A binder for this site on an ArsR family transcriptional regulator from Bacillaceae faces a mixed surface. A loop carrying both polar and nonpolar side chains lies between strands bearing arginines and helices where leucine and methionine sit among charges. Covering it means displacing water from groups that still need partners.

Target sequence: MLKKTTAKSLHPYNQLFKMLNDPNRLRILLYLKNEELCVCNLMSLLDMSQPAVSQQLKKLREASLINMRRQNQWKFYRLNDNFPYLDLLMKILNELPDISHEIDALTADGTRVVCTVMER

Starting antibody Fv: VH: EVQLLESGGGLVQPGGSLRLSCAASGFTFSSYTMSWVRQAPGKGLEWVSSIYTNNGETYYADSVKGRFTISRDNSKNTLYLQMNSLRAEDTAVYYCARGHYTDGTPYGAFGVWGQGTTVTVSS VL: QAVLTQPASLSASPGASASLTCTLRSGLDVGNYFIYWYQQKPGSPPQYLLRYGFKNNKQQGSGVPSRFSGSKDASANAGILLISGLQSEDEADYYCMILHEGENVFGGGTKLTVL

The predicted pose of the binder on its target:
Amino acid sequence: MLKKTTAKSLHPYNQLFKMLNDPNRLRILLYLKNEELCVCNLMSLLDMSQPAVSQQLKKLREASLINMRRQNQWKFYRLNDNFPYLDLLMKILNELPDISHEIDALTADGTRVVCTVMER
Amino acid sequence: EVQLLESGGGLVQPGGSLRLSCAASGFTFSSYTMSWVRQAPGKGLEWVSSIYTNNGETYYADSVKGRFTISRDNSKNTLYLQMNSLRAEDTAVYYCARGHYTDGTPYGAFGVWGQGTTVTVSS
Amino acid sequence: QAVLTQPASLSASPGASASLTCTLRSGLDVGNYFIYWYQQKPGSPPQYLLRYGFKNNKQQGSGVPSRFSGSKDASANAGILLISGLQSEDEADYYCMILHEGENVFGGGTKLTVL
Repeated sequence: MLKKTTAKSLHPYNQLFKMLNDPNRLRILLYLKNEELCVCNLMSLLDMSQPAVSQQLKKLREASLINMRRQNQWKFYRLNDNFPYLDLLMKILNELPDISHEIDALTADGTRVVCTVMER
Repeated sequence: EVQLLESGGGLVQPGGSLRLSCAASGFTFSSYTMSWVRQAPGKGLEWVSSIYTNNGETYYADSVKGRFTISRDNSKNTLYLQMNSLRAEDTAVYYCARGHYTDGTPYGAFGVWGQGTTVTVSS
Repeated sequence: QAVLTQPASLSASPGASASLTCTLRSGLDVGNYFIYWYQQKPGSPPQYLLRYGFKNNKQQGSGVPSRFSGSKDASANAGILLISGLQSEDEADYYCMILHEGENVFGGGTKLTVL
């Protein structure tokens, strides 16, 4: 019997939805949509310990949703703009409530940690 | 210095096969997504395929699915493209491109390009 | 309808600015995409210029002059590459690209002529 369909596998979408099915990971993705952030700022935004945030970041990295770069002693996280289904992720994130004001509030009240490029 | 050097292009008849190679140097090959992008004579750019890091997923343009296979050998710092059931429409310059860092600074989807290798499919 | 549409050609004078557009087809929203830009000179491979997602989420390619910049025009549903202070060396083909439904999709390219 000749197969005529070119229907795409649903497996990659299921993996994406598993990552989104957690409030903290969803918040991380919403913050990182707007800008690159270091782990200290994510801790403040999420009100979570460093081990707890790092575990969520590890899951997102293993799913290829975010990337990390190291600068001196600091780790910075950003969306993976080479994620194959980035357009779907962005559609979902853009439909969710805008929480970018939480980043602005952190900066405005002086509690945002500045993670400098040239740290000793 | 980062370098990508494609090879394996040539003249082939329709229905034939060809294997392209891309030798990489000057960076940690296993840490990067690698891609093939082609350009038909006088035409624009067309993405062909990408392979993510070691044990990573592979992705193909609809125009080549089932005919082309991307692979990598991290021990040899080499990217491959096996092209089967070649058609006249596959005639192009084939570029090897280095993608985004897995754990580094992003350089865009196709941050570094090789010089290309020419594939001609004709009777 | 093509996913991305670029004008086939554009001309501008040295020292002026050129605004290269990359229009997404109806049904797509430029706000959901990172727009990548590439330059290609005759006989050479393409070179990465920059990508633009949002004002705080953009990246300039290594060694790419700051006179190249990206933006979006939401009313036109388009990504924009602005090249200011045009130089003769900017004469090239320019391609935009997006990730769309698991594929890297290029526009048809714009030939920029600097007269």

All structures here are predictions, and every change in binding is a computer's estimate, not a measurement. Numbering is sequential along each chain. Antibody residues are marked heavy or light, and unmarked residues belong to the target.

## Design 1

Heavy His100Leu is paired with light Asn56Ile. The histidine, in CDR-H3, hydrogen-bonds to Asn67 and Asp81 and rests against Asn82, while the CDR-L2 asparagine only grazes Asn34 and Glu35.

The predicted loss is large, and no reliable binding mode emerges. Stripping polar groups from polar surroundings may be costly, but neither replacement is tested alone.

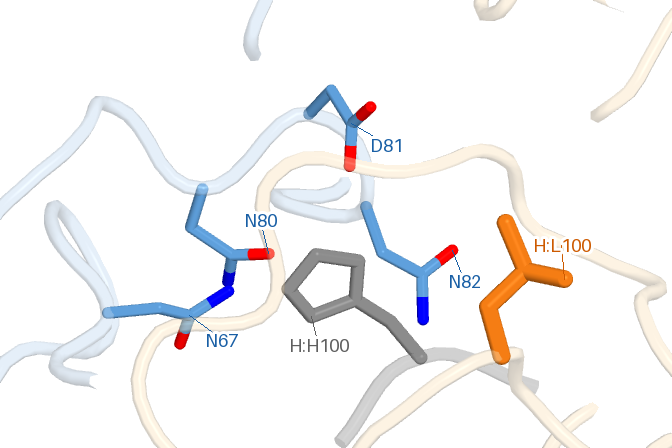
Heavy His100Leu is overlaid on the parent pose near Asn67, Asp81 and Asn82, with the old side chain gray, the new one orange and target residues blue. These views use one predicted model apiece and draw its polar contacts as dashes; the text counts only contacts that most of the models share.

## Design 2

Heavy Asp103Trp changes a residue brushing Met68 and Arg69, and light Asn57Trp changes one that hydrogen-bonds to the Lys33 backbone.

This design ranks far worse and cannot be placed with confidence. Possibly one or both indoles are too bulky for the interface rim.

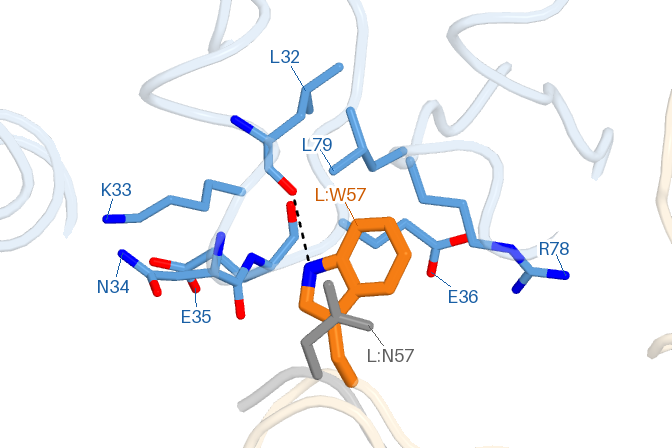
Light Asn57Trp is shown with Lys33, Asn34 and Glu35.

## Design 3

In CDR-L3, light Gly102Ala accompanies light Asn104Tyr. The glycine shares a backbone hydrogen bond with Pro84, whereas the asparagine has no lasting contact.

The modelled interface improves, and this becomes the parent sequence. Light Ala102 keeps the bond and nestles against Pro84 and Tyr85, while light Tyr104 hydrogen-bonds to Asn82. The added methyl and the longer reach may both contribute.

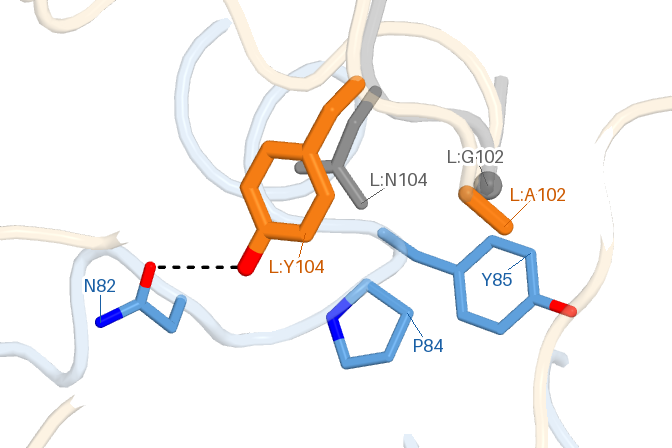
Light Gly102Ala and Asn104Tyr appear with Asn82, Pro84 and Tyr85.

## Design 4

Light Ala102Pro replaces the alanine that now touches Tyr85 and bonds to Pro84.

A large predicted loss follows, leaving no trustworthy pose. Proline has no amide hydrogen and restricts the main chain, so it probably cannot sustain the backbone bond.

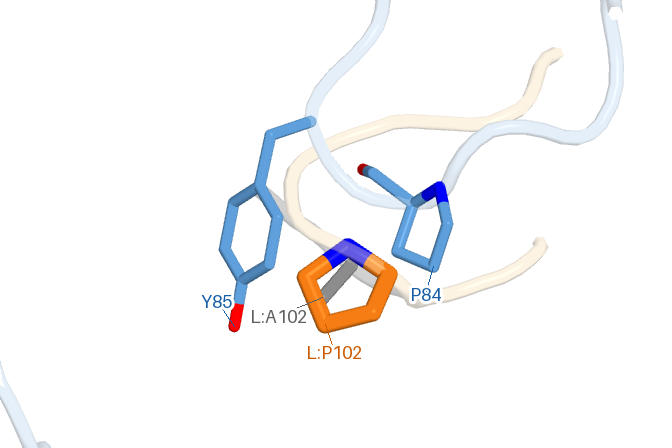
Light Ala102Pro is overlaid on the parent pose beside Pro84 and Tyr85.

## Design 5

Heavy Tyr52Leu and Tyr59Leu join light Leu99Ala and Tyr104His. Heavy Tyr52 and light Tyr104 hydrogen-bond to Asn82, heavy Tyr59 covers Pro84, and light Leu99 touches both.

The modelled interface deteriorates sharply. The new leucines reach Pro84, but those bonds to Asn82 vanish, light Ala99 merely skims Asp87 and light His104 finds no steady partner. Together, the smaller side chains seem unable to enclose the loop.

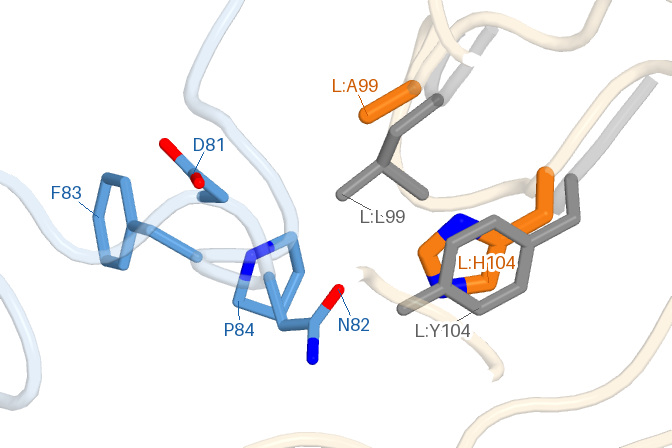
Light Leu99Ala and Tyr104His are shown with Asp81 through Pro84.

## Design 6

Heavy His100Tyr comes with the reversion light Tyr104Asn. Both outgoing residues hydrogen-bond to Asn82 in the parent.

The ranking is essentially unchanged, and the parent sequence stays. Heavy Tyr100 bonds to Asp81 and lies against Asn82, while light Asn104 loses touch. A gain at one position may offset a loss at the other.

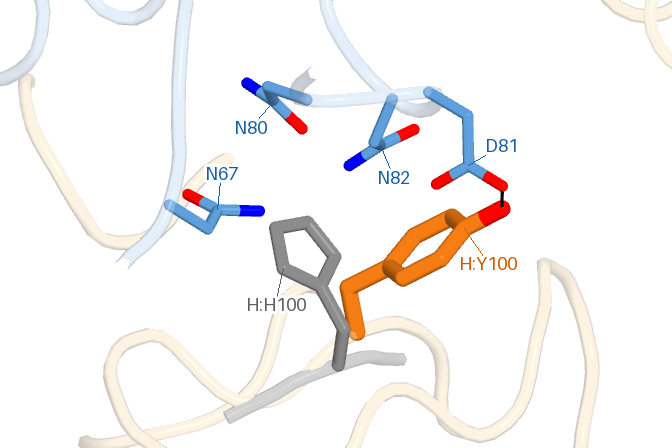
Heavy His100Tyr appears with Asn67, Asp81 and Asn82.

## Design 7

Heavy Tyr107Asn removes a hydrogen-bond partner of Arg78. Alongside it, light Asn32Glu, Tyr33His and Ala102Ser alter residues contacting Asn94, Asp87 and Pro84, respectively.

The combination ranks far worse. With no dependable pose, there are no contacts to show which replacement is responsible.

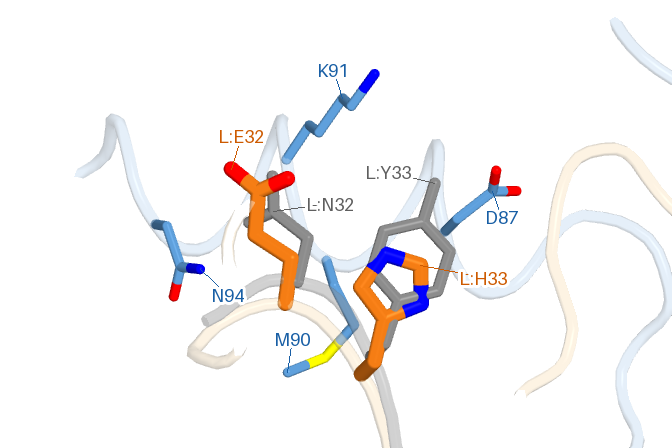
Light Asn32Glu and Tyr33His are shown with Asp87, Met90, Lys91 and Asn94.

## Design 8

Light Ala102Met lengthens the side chain lying against Pro84 and Tyr85.

Predicted binding holds about level, and alanine is retained. Methionine keeps the same backbone bond and neighbours, suggesting that its extra length finds little more to grip.

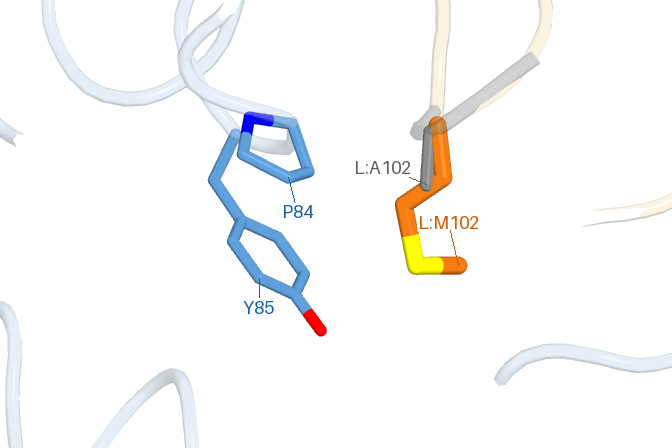
Light Ala102Met appears beside Pro84 and Tyr85.

## Design 9

Light Asn32Tyr replaces a CDR-L1 amide that hydrogen-bonds to Asn94 and leans on Met90 and Lys91.

The result is a predicted loss. The ring touches the same residues without that bond, and the bonds from light Gly31 to Asn94 and light Asn57 to Lys33 also disappear. The compact amide probably lets these loops sit closer.

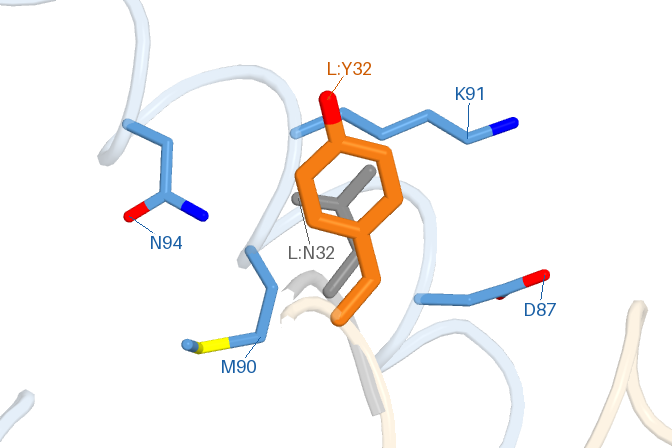
Light Asn32Tyr is shown with Met90, Lys91 and Asn94.

## Design 10

Heavy His100Asp is combined with light Phe34Arg, Glu101Tyr and Ala102Val. The histidine bonds to Asn82, the phenylalanine covers Asp81 and Leu86, and the glutamate and alanine bond through their backbones to Asp87 and Pro84.

The modelled interface deteriorates greatly, although heavy Asp100 forms a salt bridge with Arg78, light Arg34 forms one with Asp81, and those backbone bonds survive. The pose shifts, light position 34 leaves Leu86, and the new carboxylate approaches Asp81, costs that may outweigh the charge pairing.

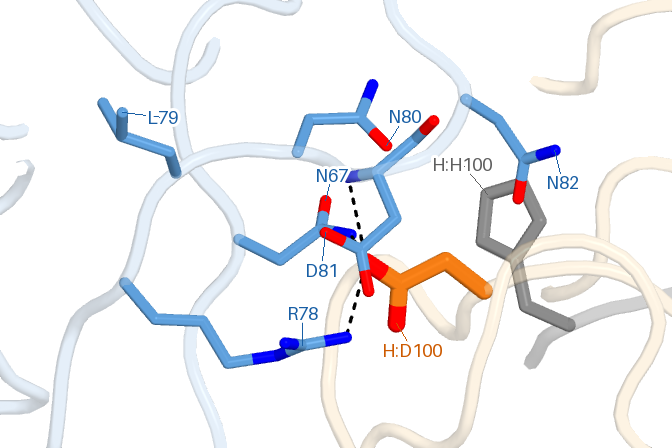
Heavy His100Asp appears with Asn67, Arg78, Asp81 and Asn82.

## Design 11

Heavy His100Asn alone replaces the ring that touches and bonds to Asn82.

It ranks better and becomes the parent sequence. Heavy Asn100 hydrogen-bonds to Asp81 instead, plausibly because a small neutral amide can approach the carboxylate without repulsion.

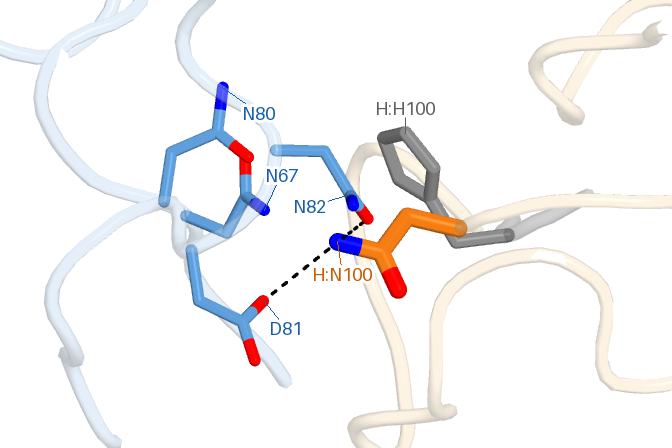
Heavy His100Asn is shown with Asn67, Asp81 and Asn82.

## Design 12

CDR-H3 receives heavy Gly99Leu, Asn100Tyr, Thr105Val and Tyr107Ser. Beforehand, the glycine has no steady contact, the asparagine bonds to Asp81, the threonine grazes Arg69 and Arg78, and the tyrosine brushes Asp81.

A predicted gain carries all four into the parent sequence. Heavy Leu99 meets Asn82, and heavy Val105 settles against Asn67, Arg69 and Arg78. Heavy Tyr100 has no stable partner and heavy Ser107 makes only glancing contact. Added packing may outweigh the lost bond, though no single replacement can be credited.

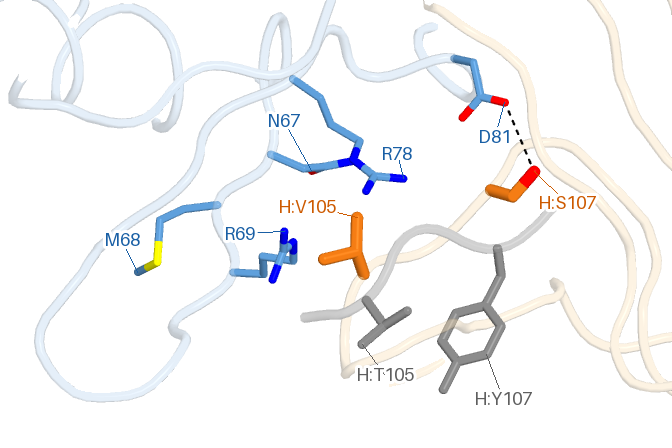
Heavy Thr105Val and Tyr107Ser appear with Asn67, Arg69, Arg78 and Asp81.

## Design 13

Heavy Pro106Glu and light Phe34Glu introduce acids. The proline skims Asn67 and Asp81, while the phenylalanine spans Asp81, Leu86 and Met90.

The pair ranks worse. Heavy Glu106 remains peripheral, but light Glu34 gives up Leu86 and Met90 and sits near Asp81, which loses a bond from light Tyr36. Repulsion and lost nonpolar contact are likely causes.

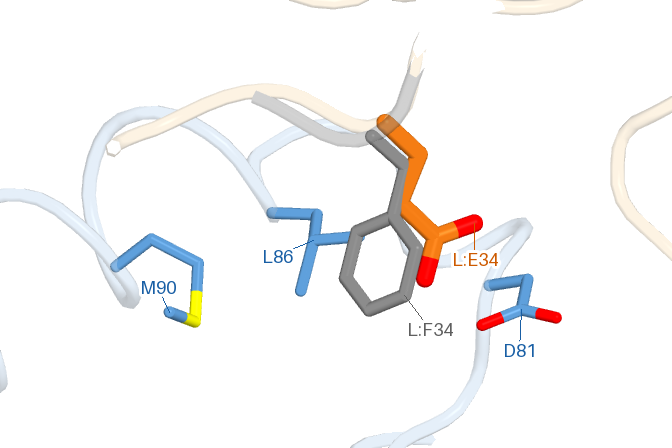
Light Phe34Glu is shown with Asp81, Leu86 and Met90.

## Design 14

Light Tyr104Leu replaces the phenol that hydrogen-bonds to Asn82.

The modelled interface deteriorates. The leucine makes no lasting contact, and heavy Leu99 also slips off Asn82. This isolated replacement suggests that tyrosine's reach and hydroxyl matter.

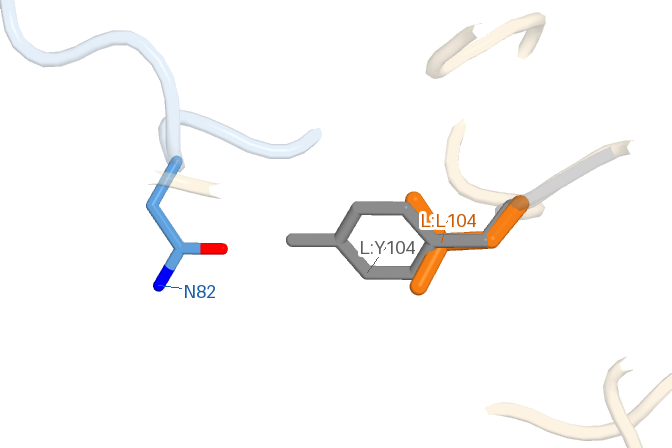
Light Tyr104Leu appears beside Asn82.

## Design 15

Light Leu99Arg puts a charge where leucine rests on Asn82 and Pro84.

The ranking hardly moves, so the parent sequence stands. Arginine bonds to Asn82 and reaches Leu86, while heavy Tyr52 loses a bond to Asn82, apparently an even trade.

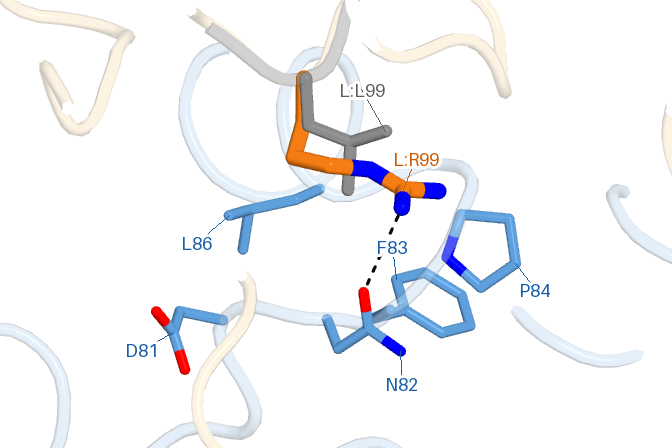
Light Leu99Arg is shown with Asn82, Pro84 and Leu86.

## Design 16

Heavy Thr33Asn and Pro106Lys change residues in faint contact with Asn82 and with Asn67 and Asp81, respectively. Light Asn32Trp and Ala102Tyr change hydrogen-bond partners of Asn94 and Pro84.

There is a large predicted loss, and the pose shifts. Neither new heavy residue engages steadily. Light Tyr102 keeps its backbone bond and reaches Ala7, but light Trp32 retains only Lys91. The bulky rings may displace the antibody, though the causes cannot be separated.

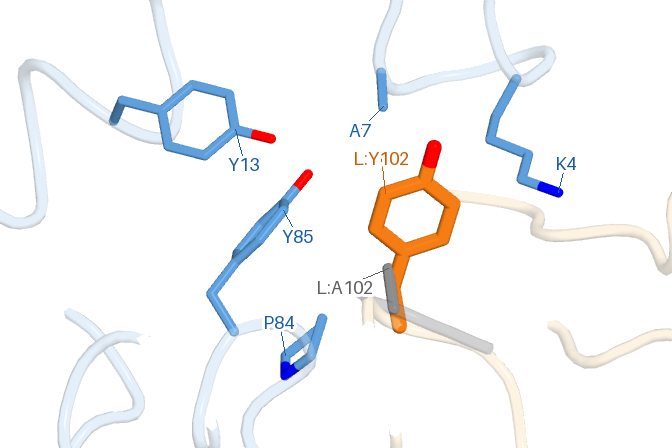
Light Ala102Tyr appears with Ala7, Pro84 and Tyr85.

## What the predictions favor

Design 12 is the best overall and ranks far better than the start. It carries heavy Gly99Leu, His100Tyr, Thr105Val and Tyr107Ser with light Gly102Ala and Asn104Tyr.

Final sequence: VH: EVQLLESGGGLVQPGGSLRLSCAASGFTFSSYTMSWVRQAPGKGLEWVSSIYTNNGETYYADSVKGRFTISRDNSKNTLYLQMNSLRAEDTAVYYCARLYYTDGVPSGAFGVWGQGTTVTVSS VL: QAVLTQPASLSASPGASASLTCTLRSGLDVGNYFIYWYQQKPGSPPQYLLRYGFKNNKQQGSGVPSRFSGSKDASANAGILLISGLQSEDEADYYCMILHEAEYVFGGGTKLTVL

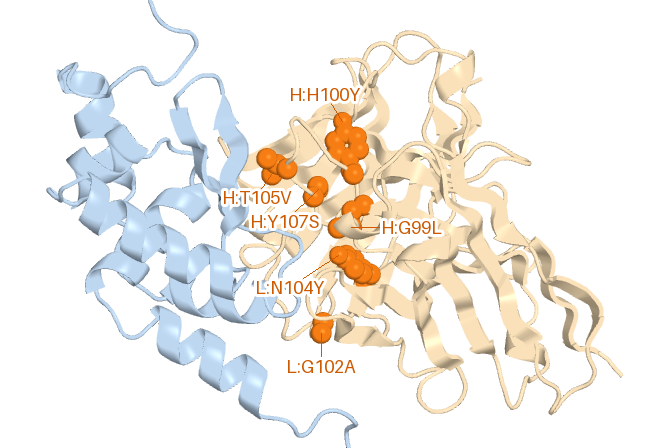
The final complex shows the target pale blue, the antibody pale orange and side chains differing from the start as orange spheres.

The predictions favor surrounding the loop from Asp81 to Tyr85 with close packing and hydrogen-bond partners. Heavy Tyr52 and light Tyr104 bond to Asn82, heavy Tyr59 covers Pro84, and light Tyr36 and Arg51 satisfy Asp81. Light position 102 needs its backbone bond to Pro84, with alanine providing enough side chain. Light position 99 accepts leucine or arginine, and the preference at heavy position 100 appears to depend on its neighbours.

On the flanks, the favored design places a small amide at light position 32 for Asn94, an aromatic ring at light position 34 over Leu86 and Met90, and a compact nonpolar group at heavy position 105 against the strands. The predictions argue against proline at light position 102, large rings at light position 32, acids beside Asp81, and shrinking the side chains around Asn82 and Pro84 together.